# Mutating a minibinder against an AidB-like acyl-CoA dehydrogenase

The target is the alkylation response protein AidB-like acyl-CoA dehydrogenase from Pseudonocardiaceae.

Target sequence: MIEMPVNDFAREFETAAVELLEAQMARAPIREELEKSGWSESLWTSLVDAGWLDVMLPDALGGLDLGFQQIAGVFTAAGRYLVPGPLFDNAVAVPLIAGRASRAEHLLGLIAGRTRISLADGAAGCQAMGTRPSIRDGKLFGAVDLVRLGGAVDHLMVVVEDPGPTLVMADVAAKGLTLHRRHSFAPSVECASVDFDGSEFEPLFQDGPGGRARAAAAVTELRDAARLSFACEAAGTARHLLDSAVRYAKEREQFGRPIGSFQSIQHLLAALTTRQTTLEAACEQGLASWDSEPSRRHVDAATAKAIAADVGRVVGEGALQVHGGIAFTREFPLHRWHVHGLGLQGLYGDQRVIATELGNLLVGKDLALW

Starting binder: DRMERIVRSLAEIFAEGDDEESVALAMPIVLLLYRNTDDEERRERLEEARRVLVEAYERLRRR

Predicted structure:
């Protein structure tokens, strides 16, 4: 019997990331920054200093030139600790495109300067194609509804659909670009929107037959990586909720015994564990096959994300049910993990959207072909 | 043990209902199970499960 692949690098990176975040989240300045605004520049600096943005960066650019499967444990850890802001954007999207772009000089300069870049992709919010960014007369038009921010953002990496798909860089200060920050009771998953009304941009890919094909392939890989990254993050968030529920059930007493001794609680926790195990297995499968079986990236990432959307909701609801009202208090704010998971649920498609996509892809093919 | 938990997850989804959303979620789980076993008998049962799910999915979408 072939067992599911285990990625030892991802596990090692997750362990290191958990240790870093545990130490940093305990620091008063970081806790205070997060409580004040939902963002911590001190935390971000710690992640950069730990080399998180260098893992996937090509060797020629001073990076470690490691693969996506090596960084993925960082996202699982980020979900456990509710890390806010554009981690995927800077740790995965930017390095990936830097290695693919044919017109990368401007982007490479931003990377060397440690510029924080947010990905602006209309697919993240499943926007109608006609609303997404387009180029007309050498200018950028359209909108993106879900842009992950973190403190100040000076540049956007924009997915353009028409003509496209392709990628361009946009300076937030550019004429015709309006960034709309939104207030949210869920700061850890807060997104902004952006409108482009004749904005200047810097292309990342050349025009012509080969340039368009390369751009389209890069966008496909980027979106698949986003789905798998957010599925891993959701798995970390749900694991935190589940572990908290199990611990609470062992400690909380009602009717003279721990609530975990009641059959109804035991059955609930067993069902949540089953769902969580399935999500973790789907993430591990996508990571294990990412480089060795690139033709399966789309299906594997979609599978993990569809399961993540379902499991995140079900585990979160169940874990809050086990805790009851205490989960909504200042001293035990477990509901923040549930809300974080709900925010991840909609990114690049929720369960319904992705499951329908997978159903259509799988209908005409034997399982052996996948 | 992990395989058994994944199978149990599939059974729970079907126990909750046989609607379009449940069927659609079951398909990627069947694929996950298939890619994680070399047992030919189990693979044949998973292919049968796929055929049943595909038929149900197409029926429900037509409504």

Every structure and binding outcome here is a prediction, with no laboratory measurement behind it.

## 1. What do E21K and P28Y do to the starting binder?

Prediction: Computed binding goes down sharply, and the candidate cannot be placed reliably. Binder E21 forms a salt bridge with target R352, which lysine would probably repel. P28 rests against target T303 and L358, where tyrosine may be too bulky. Either mutation could be responsible.

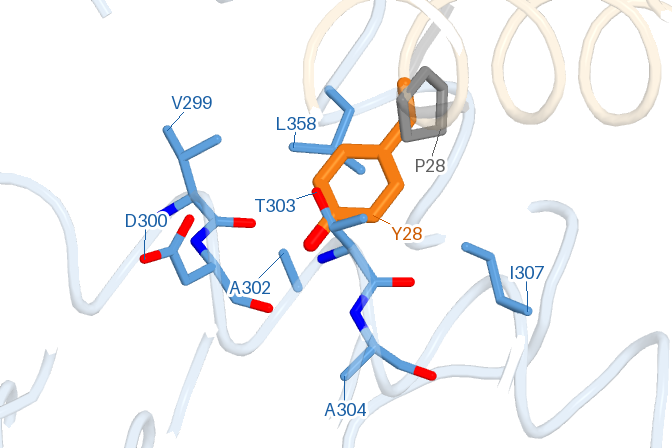
P28Y overlaid on the earlier pose near target T303 and L358, with the old side chain gray, the new one orange and target residues blue. Here and below, any dashes link polar atoms that lie close in one sampled model; the discussion ignores those that don't recur across predictions.

## 2. How do E21D and Y34H fare?

Prediction: The candidate underperforms the starting binder in silico, and its placement is uncertain. Aspartate keeps the charge but may be too short to reach target R352. Histidine offers less surface than Y34 for covering target L367 and A368.

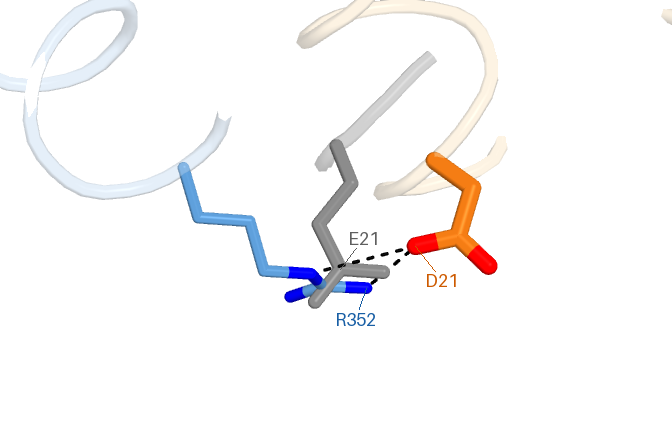
E21D beside target R352.

## 3. What follows from Y34W and Y57Q?

Prediction: A large loss, with no dependable model of the complex. Binder Y57 lies against target G359 and V363 and hydrogen-bonds to N360 and the T356 backbone, a combination glutamine probably cannot reproduce. Tryptophan might also crowd target L367 and A368.

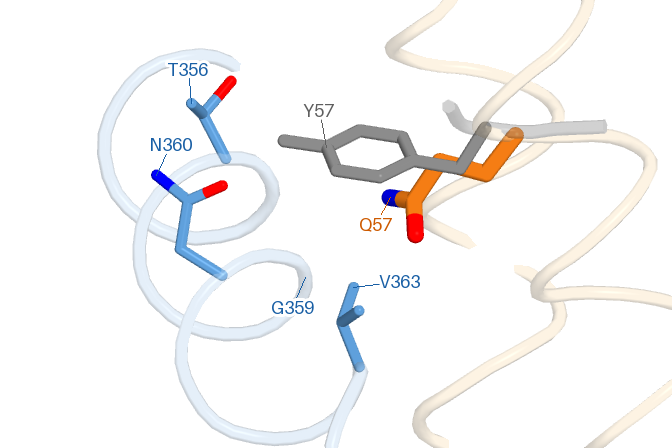
Y57Q overlaid on the earlier pose, with target T356, G359, N360 and V363.

## 4. What happens with V7I and I13E?

Prediction: Computed binding goes up greatly, and this becomes the working design. V7 has no lasting contact, whereas the larger I7 reaches target T278. I13 only grazes target R275, while the negatively charged E13 forms a salt bridge with it. The binder also shifts, and its R2 loses a salt bridge to target E284, so neither new contact can claim the gain alone.

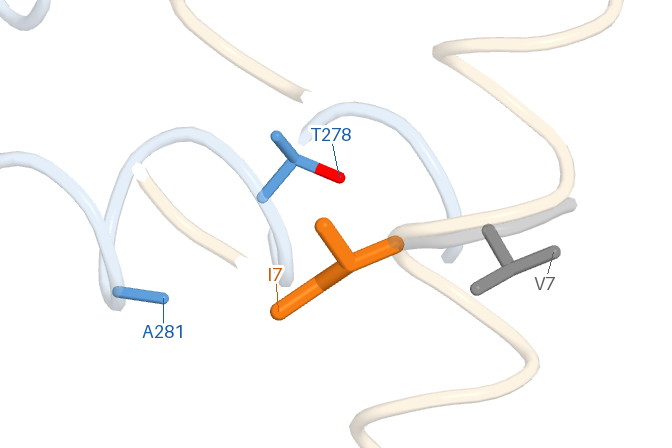
V7I near target T278 and A281.

## 5. Do I6R and L10F make a difference?

Prediction: The candidate is far inferior to the working design by the score. Position 6 still touches target T274 and T277, and position 10 still touches target R275 and T278. The contacts leave the drop unexplained, though a rigid ring may fit less well than leucine.

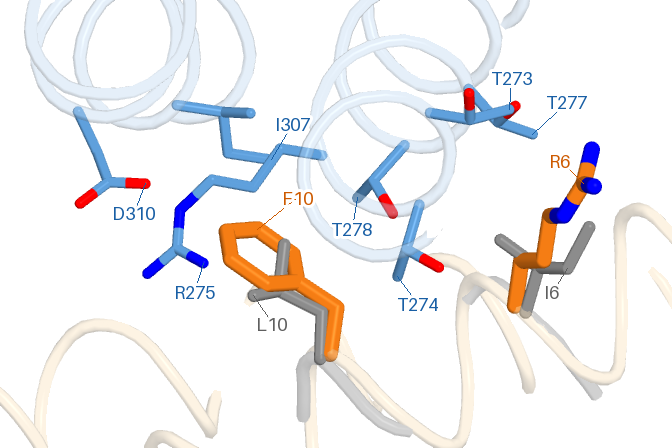
I6R and L10F with target T274, R275, T277 and T278.

## 6. What about M3D with I7Q?

Prediction: The pair is expected to diminish binding greatly. M3 brushes target T277, while D3 keeps no stable contact. Q7 still meets target T278, but may pay a price for burying a polar amide where isoleucine sat.

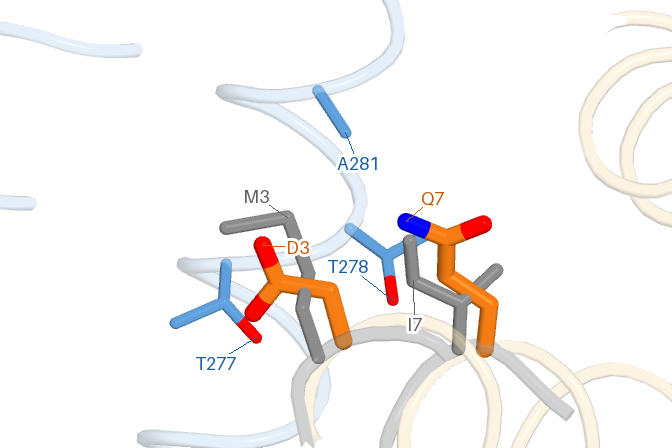
M3D and I7Q with target T277, T278 and A281.

## 7. How do M3R and I6R compare with the working design?

Prediction: This candidate outperforms it in silico, and both mutations are kept. Where M3 only skims target T277, R3 lies along T277 and A281 and forms a salt bridge with E284. R6 adds target T273 to the T274 and T277 contacts of I6. Since candidate 5 also has I6R, suspicion for that loss shifts toward L10F.

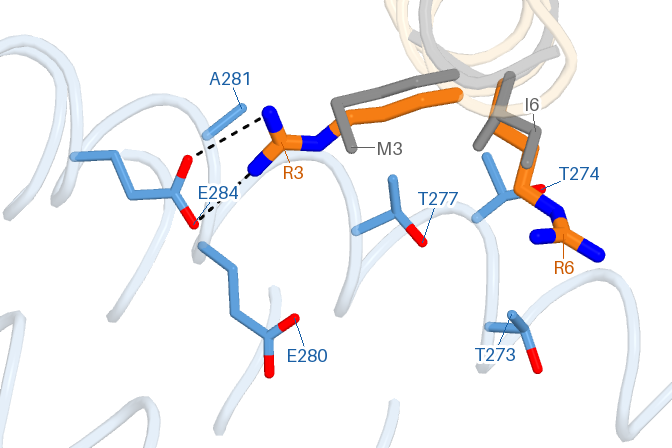
M3R and I6R with target T273, T274, T277, A281 and E284.

## 8. What is the effect of P28G and R50M?

Prediction: A gain, and both join the working design. G28 barely reaches target T303, L358 and L362, which proline presses against. M50 keeps target L367 but gives up arginine's backbone hydrogen bonds and its salt bridge to target D366. These losses do not explain the gain. Removing proline may let helix 2 settle differently, as binder L25 moves onto target A306 and I307.

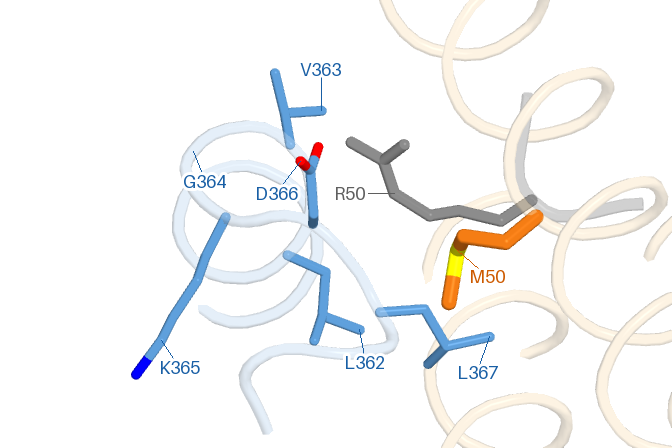
R50M beside target L362 through L367.

## 9. Where do R6Y and R42V lead?

Prediction: Computed binding holds about level, and neither is kept. Y6 retains arginine's contacts with target T273 and T274 and also touches T277. V42 meets target I2, whereas R42 has no regular partner. Extra contacts need not bring a predicted gain.

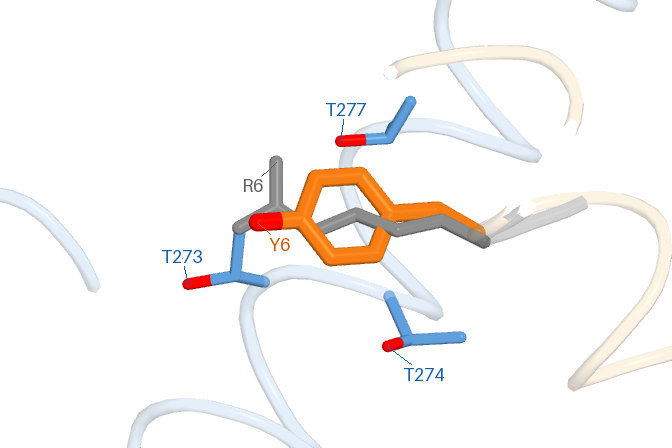
R6Y with target T273, T274 and T277.

## 10. What comes of L31Y and R35L?

Prediction: The candidate roughly ties with the working design, which stays. Y31 keeps leucine's contacts with target V299, L367 and W370, adding L362 and a hydrogen bond to D300. L35 remains against target Q285 and R296 but loses arginine's salt bridges to E293 and D300, along with its like-charge approach to R296. These effects may cancel.

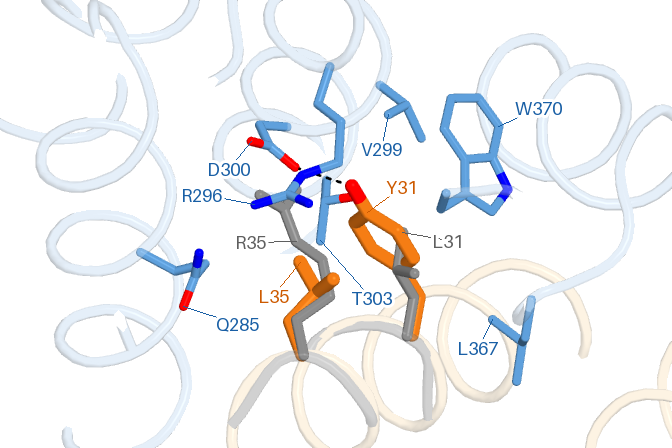
L31Y and R35L among target Q285, R296, D300 and W370.

## 11. How does the binder respond to R3L and L10N?

Prediction: Computed binding goes down. L3 touches target M4 and T277 but cannot replace arginine's salt bridge to E284. N10 hydrogen-bonds to target T278 yet loses leucine's contact with R275. The missing charge pair or the reduced nonpolar surface could be the cause.

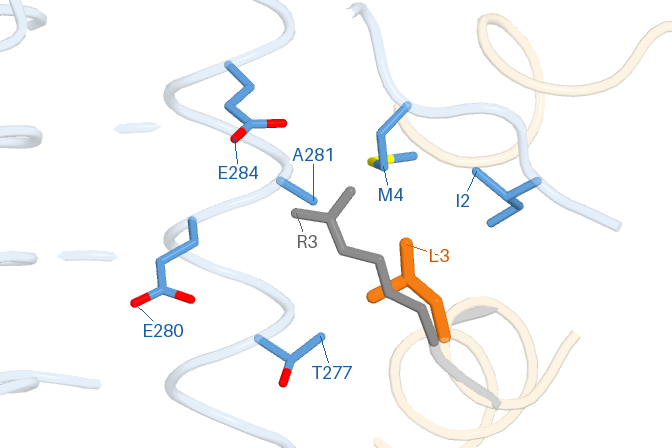
R3L near target M4, T277 and E284.

## 12. What do A24S and L25Q change?

Prediction: The candidate underperforms badly in silico and has no trustworthy bound position. In the working design, A24 sits on target A355 and L25 on target A306 and I307. These nonpolar side chains probably make poor partners for a hydroxyl and an amide.

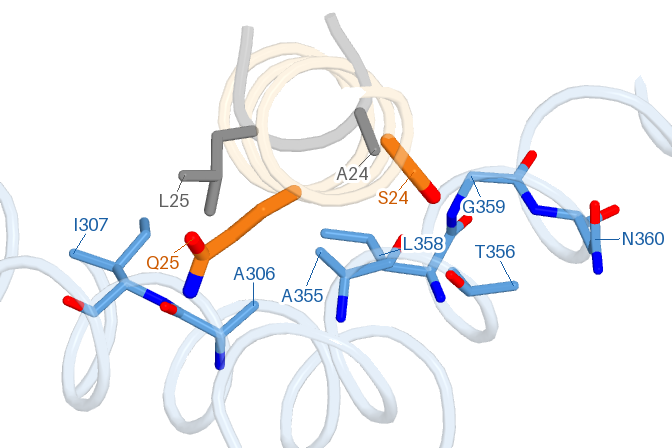
A24S and L25Q overlaid on the earlier pose, near target A306, I307 and A355.

## 13. How do L33V and R35I turn out?

Prediction: A large loss. Neither L33 nor V33 consistently touches the target. I35 retains only target R296, shedding arginine's links to Q285, S289, E293 and D300, while binder L31 slips off target V299 and L367. L35 also lacks the salt bridges in candidate 10, so they may not be the whole story: Y31 may compensate there, or two beta-branched residues may strain the helix here.

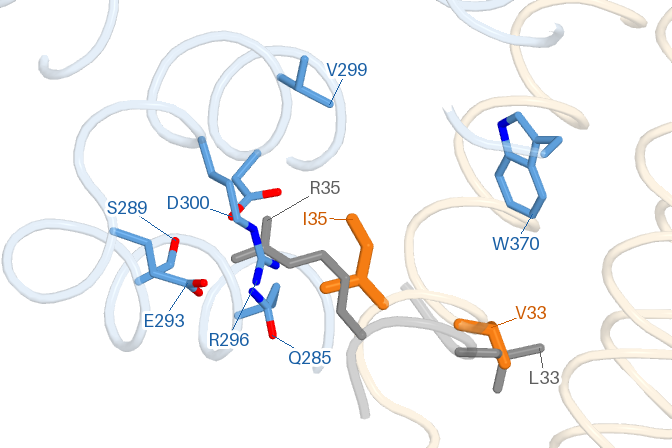
L33V and R35I with target Q285, E293, R296 and D300.

## 14. Do L33S and N36L matter?

Prediction: Computed binding changes little, and neither is adopted. Position 33 still has no steady partner. L36 trades asparagine's hydrogen bond to target Q285 for glancing contact with A281 and Q285, suggesting that this bond is dispensable.

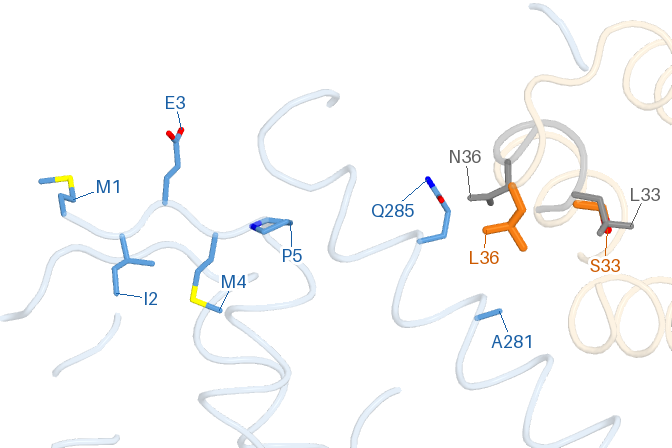
L33S and N36L with target M1 through P5, A281 and Q285.

## 15. What results from L10F and E21N?

Prediction: The pair is expected to diminish binding steeply. F10 adds target T274 and V311 to leucine's contacts, but binder F14 loses target D310. Neutral N21 keeps target A355 and loses glutamate's contact with R352. Crowding or the lost charge could each contribute.

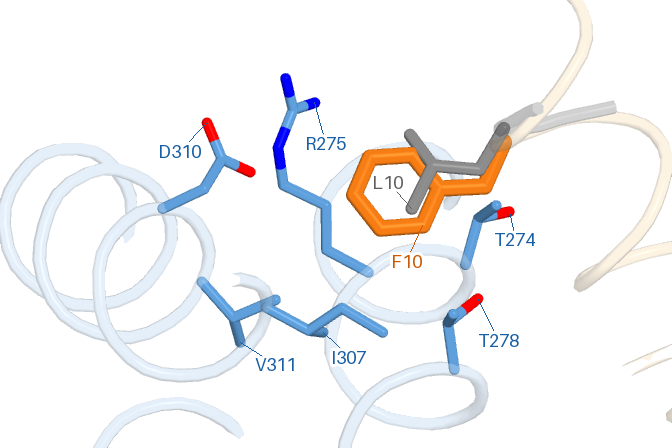
L10F among target T274, R275, T278, D310 and V311.

## Which design ends up best?

Candidate 8, carrying M3R, I6R, V7I, I13E, P28G and R50M, far outperforms the starting binder in silico, and its interface is modelled with confidence.

Final binder: DRRERRIRSLAEEFAEGDDEESVALAMGIVLLLYRNTDDEERRERLEEAMRVLVEAYERLRRR

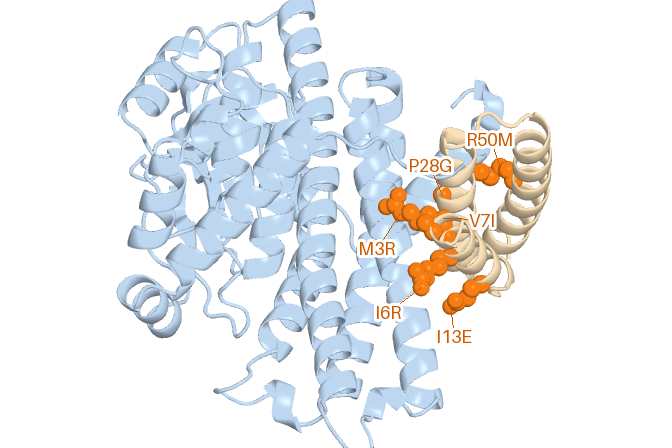
The final complex, with the target pale blue, the binder pale orange and the mutated side chains as orange spheres.

## What does this target want from a binder?

The mutations come in pairs, so preferences at single positions are inferences. On binder helix 1, the predictions favor complementary charges, R3 for target E284 and E13 for target R275. Between them, R6 lies along target T273 and T274, and aliphatic I7 and L10 cover target T278.

On helix 2, they favor glutamate at 21 near target R352, nonpolar A24 and L25, and a small residue at 28. Binder L31 and Y34 cover the hydrophobic patch around target L367, while R35 reaches target E293 and D300. On helix 3, they favor M50 against target L367 and Y57 for both packing and hydrogen bonding near target N360.

The predictions argue against aromatic rings at binder positions 10 and 28, polar residues at 7, 10, 24 and 25, beta-branching at 33 and 35 together, and replacing E21, Y34 or Y57.